The target is the pectin degradation protein kdgF from Armatimonadota: MDATLFRWNEVAEDNPIPLLTRRTVKGERMMAARVRLEPGCVVAEHRHESEQIAVVLSGHVRWGLGEKGTPGFRYQEMRGGEVMVLPSNFPHSLEVYEAAEIIDFLTPIGPMGVDSQKS

The starting nanobody, numbered sequentially along its chain: QVQLQESGGGLVQAGGSLRLSCAASGRTSYISLYAWFRQTPGKEREFVAAILLKNNKPLYADSVKGRLTISRGNAKNTVSLQMNVLKPDDTAVYYCAALVRDEDDAFHYWGQGTQVTVSS

Folding the sequences together gives this model.
Amino acid sequence: MDATLFRWNEVAEDNPIPLLTRRTVKGERMMAARVRLEPGCVVAEHRHESEQIAVVLSGHVRWGLGEKGTPGFRYQEMRGGEVMVLPSNFPHSLEVYEAAEIIDFLTPIGPMGVDSQKS
Amino acid sequence: QVQLQESGGGLVQAGGSLRLSCAASGRTSYISLYAWFRQTPGKEREFVAAILLKNNKPLYADSVKGRLTISRGNAKNTVSLQMNVLKPDDTAVYYCAALVRDEDDAFHYWGQGTQVTVSS
């Protein structure tokens, strides 16, 4: 596989849930997803095999961290310039307070929480 | 457990107006927002507008500000999109969406879409 240039504005968008648009770039072992989220967007509690690093470029969001109803559960707010590491199979959720842009890195390549939301 | 049905699409000449409506049925008590999206063939679905039910706050894509207005409909569990000064670029299938929150769960629903065609 050769090195390949992607430009974000040329990567196709999808809308897996209301108020969230996503552009995804996939390598062999890892992927980057740039998501734009509007206020009121909710990604309900989920978990996935991939470790995730979420880089908040701008906005204001609140993570739910851990399994709700357990002693280890907590909320964590994030704003632009902050980074969250979500271990493999760690339960998490997200609620958007101010319009946000986030780049999520996942390894290995796999479904994101937005791909498993109830409908 | 929520079904969304759009209506009001059709053919209109440029400069004209249409009013789209979306009716929600089923377990509607916990709908927290409605949204409109649109999609043209060969392109990805585009956010148009949303309304938060807590405070009726509207949100708009920059491309539609001043021409399109989202509001709660007169009938229970409905949302409308008033579309004014329509342009050929507004031609698309328009989808209604809803977010339902129930304690720790969130559910995301889409309608089947309604075609809007704006002729020059």

All structures and outcomes here are computed predictions, untested by experiment.

## Mutant 1

How do Leu33Trp in CDR1 and Leu59His in CDR2 compare with the starting nanobody, the initial reference?

Result: The mutant scores below it. Binder Leu33 rests against target Leu19, while binder Leu59 only grazes target Pro39. Tryptophan may be too bulky here, but the mutant cannot be placed reliably, so its contacts are unknown.

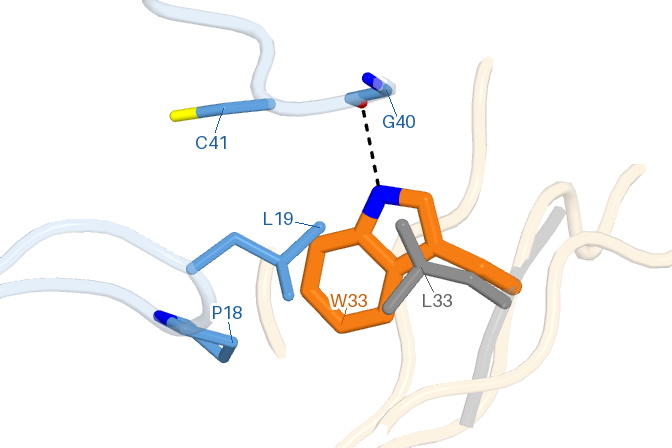
Leu33Trp, with the old side chain gray, the new one orange, and target Pro18, Leu19, Gly40 and Cys41 blue. These views use one predicted model apiece and draw its polar contacts as dashes; the description keeps to bonds found in a majority of the models.

## Mutant 2

What happens with Leu33Ile and the CDR3 mutation Phe107Leu?

Result: A predicted loss, with no dependable binding position. The original side chains meet target Leu19 and Lys118, respectively. Both replacements stay hydrophobic, suggesting that shape matters at one site or both.

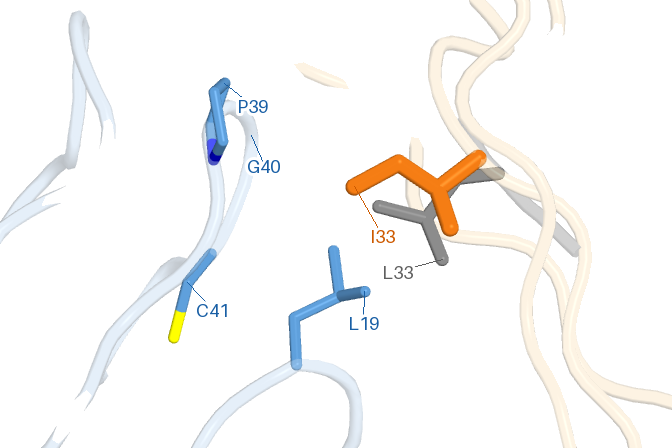
Leu33Ile beside target Leu19, Pro39, Gly40 and Cys41.

## Mutant 3

How does Leu33His fare with Phe107Trp?

Result: The pair is predicted to be damaging. It makes the binder's partner for target Leu19 more polar and enlarges the ring that met target Lys118. Either could disturb the fit, but the new arrangement is uncertain.

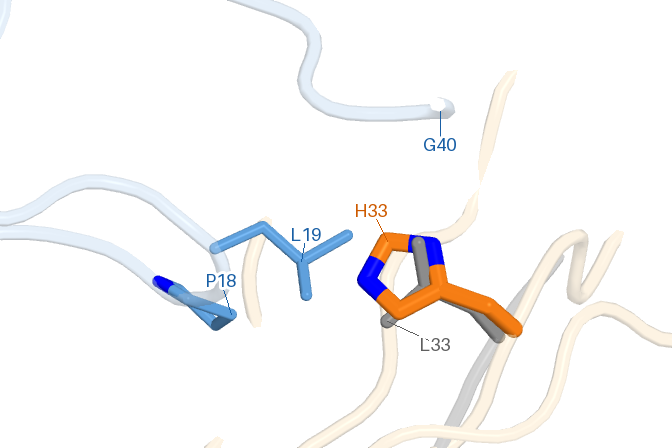
Leu33His near target Pro18, Leu19 and Gly40.

## Mutant 4

What do Leu33Arg, Leu59Pro and, in CDR3, Leu99Phe do together?

Result: They are computed to be unfavorable, and no clear binding mode emerges. Arginine's charge may suit target Leu19 poorly, proline restricts the binder's backbone, and phenylalanine could crowd target Val42, which binder Leu99 contacts.

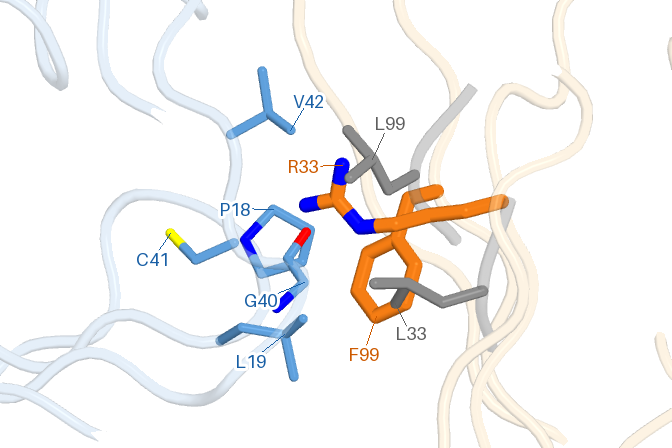
Leu33Arg and Leu99Phe with target Pro18, Leu19 and Val42.

## Mutant 5

Where does Leu33Gly with Phe107Tyr stand against the reference?

Result: It scores below the reference. Glycine removes the side chain that met target Leu19, and tyrosine adds a hydroxyl to the ring beside target Lys118. Lost hydrophobic contact is a plausible cause, though no trustworthy model confirms it.

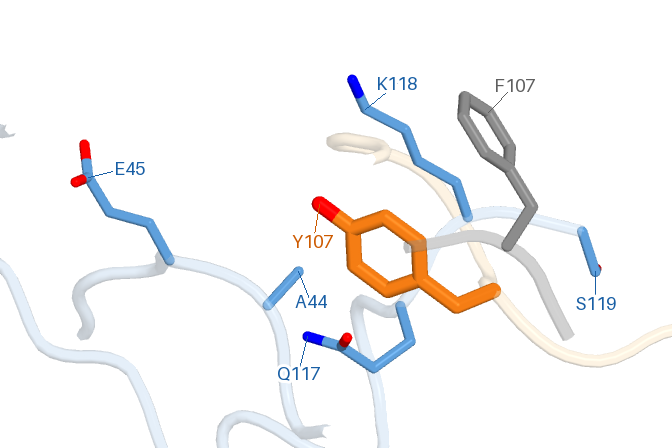
Phe107Tyr overlaid on the reference pose, near target Ala44, Gln117 and Lys118.

## Mutant 6

What is the effect of Leu33Ile with Ala97Met, at the base of CDR3?

Result: The combination is a predicted loss and cannot be positioned with confidence. The binder's small Ala97 lies against target Pro18, where methionine may lack room. Leu33Ile also appeared in mutant 2, but neither case isolates it.

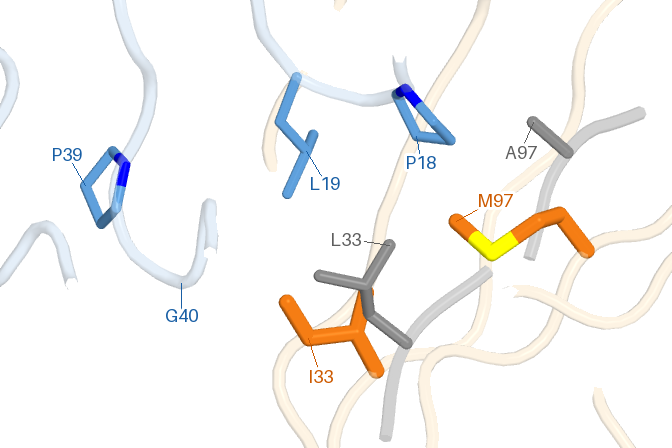
Leu33Ile and Ala97Met with target Pro18, Leu19, Pro39 and Gly40.

## Mutant 7

How does the design respond to Asp104Phe and Ala106Tyr in CDR3?

Result: The pair is computed to be unfavorable. Phenylalanine cannot keep the salt bridge between binder Asp104 and target Lys68, and tyrosine may overfill alanine's place against target Val42 and Ala44. The mutant's own contacts are unresolved.

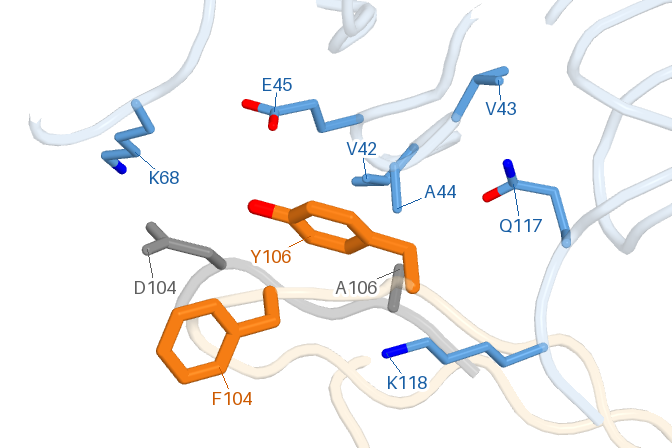
Ala106Tyr and Asp104Phe overlaid on the reference pose, with target Val42, Ala44 and Lys68.

## Mutant 8

What follows from Asp104Gly, Phe107Leu and Tyr109Trp, all in CDR3?

Result: A predicted loss, without a reliable complex. Glycine gives up the charge pairing with target Lys68 and may loosen the loop. The other mutations reshape side chains that met target Lys118 and Ser119, so the cause is ambiguous.

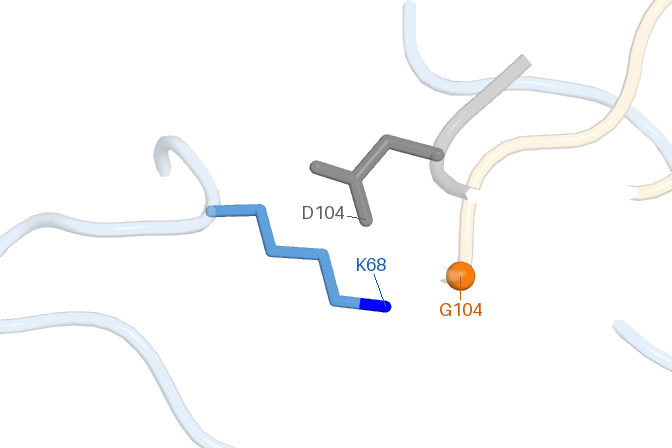
Asp104Gly with target Lys68.

## Mutant 9

How do the CDR3 mutations Ala98Val, Ala106Glu and His108Leu fare?

Result: Together they are predicted to be damaging, leaving the binder's placement uncertain. Binder His108 contacts target Ile17, Pro18 and Gln117 and hydrogen-bonds to the target's Val42 backbone, a bond leucine's side chain cannot make. Glutamate may also suit the target's nonpolar Val42 and Ala44 poorly. Binder Ala98 only brushes Pro18.

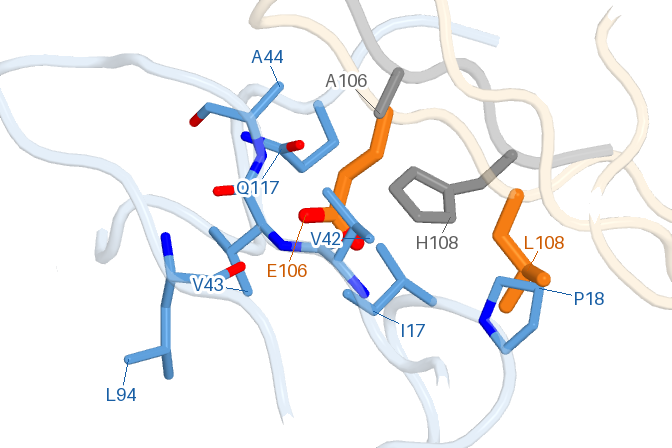
Ala106Glu and His108Leu overlaid on the reference pose, with target Ile17, Pro18, Val42, Ala44 and Gln117.

## Mutant 10

What about Ala50Trp and Leu59Tyr in CDR2, with Arg101Lys in CDR3?

Result: This mutant scores below the reference and has no well-defined docking position. Binder Ala50 and Leu59 skim target Leu19 and Pro39, respectively, and large rings may not fit there. Lysine retains the charge with which binder Arg101 pairs with target Glu95.

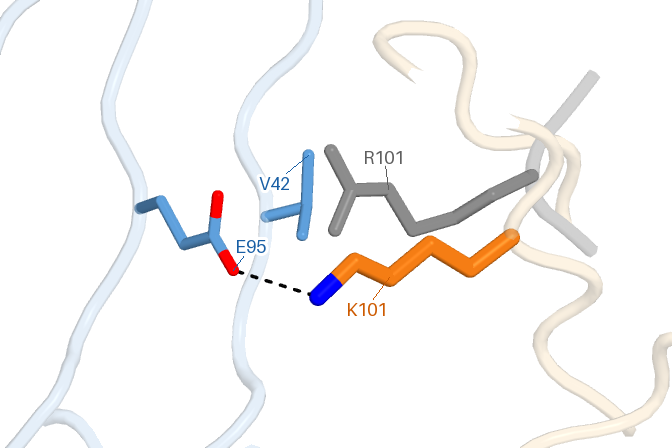
Arg101Lys beside target Val42 and Glu95.

## Mutant 11

What do Pro58Thr and Leu59Val in CDR2 do alongside His108Tyr?

Result: They give a predicted gain, and this mutant becomes the reference. The binder shifts, with its Val59 now against target Leu19. Binder Tyr108 keeps the hydrogen bond to the target's Val42 backbone and contact with Pro18 and Gln117. It adds packing with target Val42 but loses target Ile17 and a backbone bond to Lys118. Binder position 58 has no stable contact before or after.

Elsewhere, binder Leu33 gains target Pro18, binder Phe37 gains target Ile17, and binder Phe47 trades target Leu19 for Asn15. Binder Asp104 loses its salt bridge to target Lys68. Better hydrophobic fit may outweigh that loss, though no single mutation can be credited.

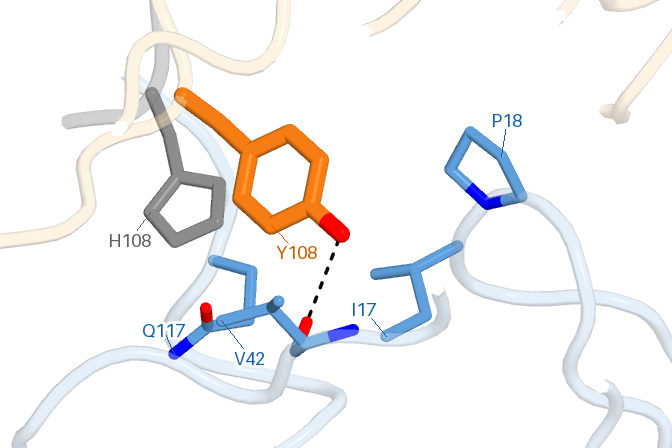
His108Tyr with target Ile17, Pro18, Val42 and Gln117, the old binder overlaid on the new pose.

## Mutant 12

How does Lys57Arg in CDR2 fare with Arg101Lys?

Result: The pair is predicted to be advantageous and is carried forward. Binder Arg57 forms a salt bridge with target Glu38, whereas lysine had no lasting partner. Binder Lys101 keeps the target Val42 contact and Glu95 salt bridge and now also nestles against Glu95, while binder Phe47 gains target Pro18. The added charge pair may explain the gain, but its effect is not isolated.

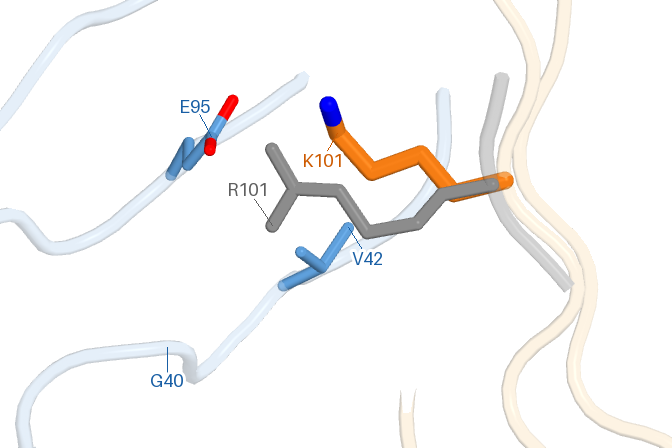
Arg101Lys with target Gly40, Val42 and Glu95.

## Mutant 13

What is the effect of Arg57Ile with Lys101Gly and Glu103Tyr in CDR3?

Result: A large predicted loss, with no credible placement. Isoleucine and glycine cannot form the salt bridges to target Glu38 and Glu95, which probably contributes. Binder Glu103 bonds to target Lys68 through backbone, so tyrosine's role is less clear.

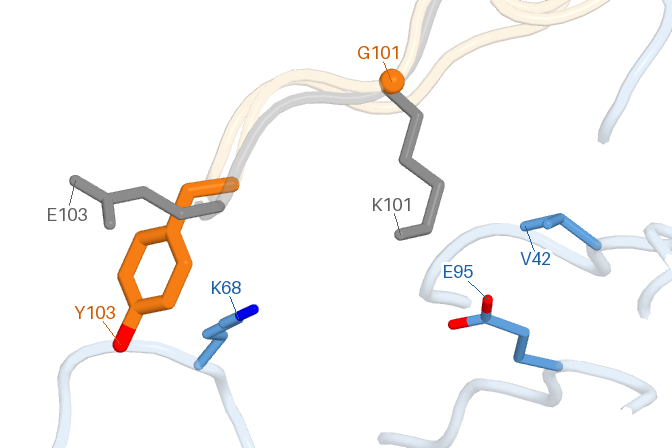
Glu103Tyr and Lys101Gly overlaid on the reference pose, with target Val42, Lys68 and Glu95.

## Mutant 14

Where does Lys101Glu with Phe107Leu stand?

Result: It scores below the reference, which remains mutant 12. Binder Glu101 loses contact with target Val42 and puts a negative charge beside target Glu95, probably turning attraction into repulsion. Binder residue 107 only grazes target Ala44 either way. A new hydrogen bond from binder Arg45 to the target's Pro16 backbone apparently does not compensate.

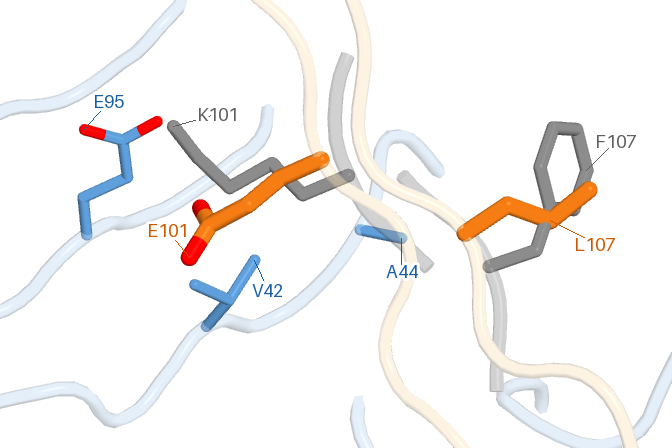
Lys101Glu and Phe107Leu with target Val42, Ala44 and Glu95.

## Mutant 15

What happens with Ser29Phe in CDR1 and Asn56Asp in CDR2?

Result: The pair is computed to be favorable and joins the reference. Neither position consistently touches the target before or after, so the contacts do not explain the gain.

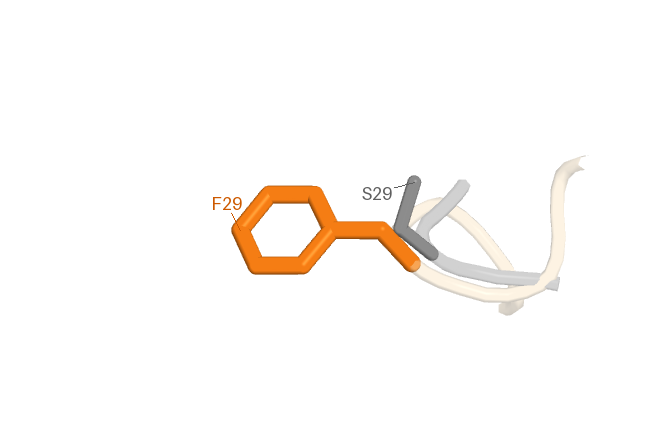
Ser29Phe, with no target residue near enough to draw.

## Mutant 16

How does Lys101Arg fare with Phe107Glu?

Result: The mutant scores above the reference and replaces it. Binder Arg101 keeps the salt bridge to target Glu95 despite approaching the target's positive Arg62. Binder Phe107 had no persistent contact in the reference, and glutamate just brushes target Ala44. Binder Asp104 regains contact with target Lys68. A polar residue may suit the now peripheral position 107, but the two effects cannot be separated.

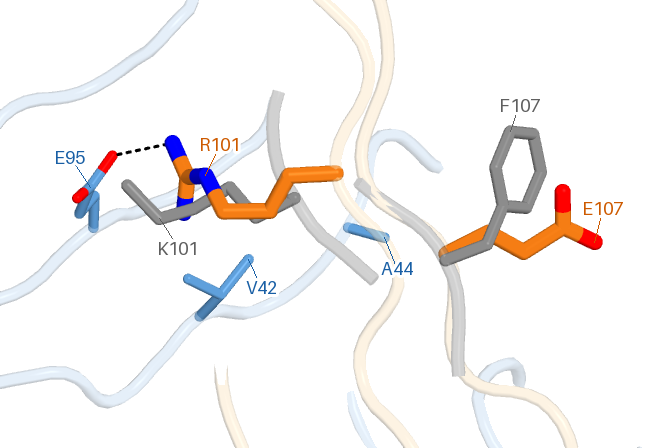
Lys101Arg and Phe107Glu with target Val42, Ala44 and Glu95.

## What the predictions favor

Mutant 16 is the best overall and scores far above the start, with a moderately confident predicted interface. It carries Ser29Phe, Asn56Asp, Lys57Arg, Pro58Thr, Leu59Val, Phe107Glu and His108Tyr, with position 101 back to arginine.

Its sequence: QVQLQESGGGLVQAGGSLRLSCAASGRTFYISLYAWFRQTPGKEREFVAAILLKNDRTVYADSVKGRLTISRGNAKNTVSLQMNVLKPDDTAVYYCAALVRDEDDAEYYWGQGTQVTVSS

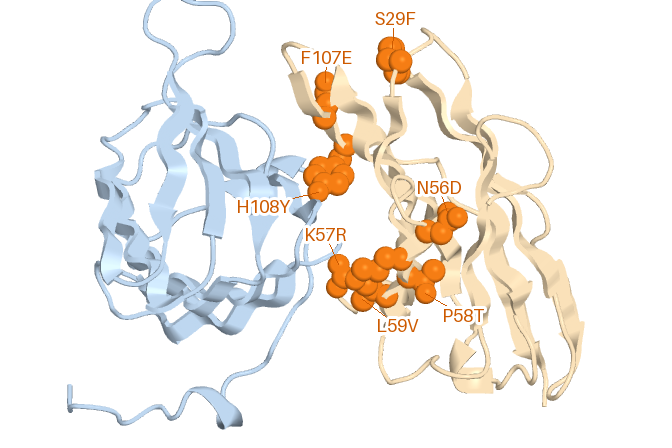
The final complex, with the target pale blue, the binder pale orange and side chains that differ from the start as orange spheres.

The predictions favor hydrophobic cover for the target loop from Asn15 to Leu19, supplied by binder Leu33, Ala35, Phe37, Phe47, Leu52 and Val59. Binder Leu99 and Tyr108 meet target Val42, the tyrosine offering both a ring for packing and a hydrogen bond to the target backbone. Binder Trp110 bonds to the target's Gln117 backbone and lies against its Lys118 and Ser119.

They also favor arginine or lysine at binder position 101, facing target Glu95. A long polar side chain appears to suit position 57, where arginine reaches target Glu38 or, in the final model, the Pro39 backbone.

The changes to avoid are inferred from combined mutations: removing or reversing the charge at binder position 101, replacing Leu33, losing the side-chain hydrogen bond at 108, and putting larger residues in place of alanines 50, 97 and 106.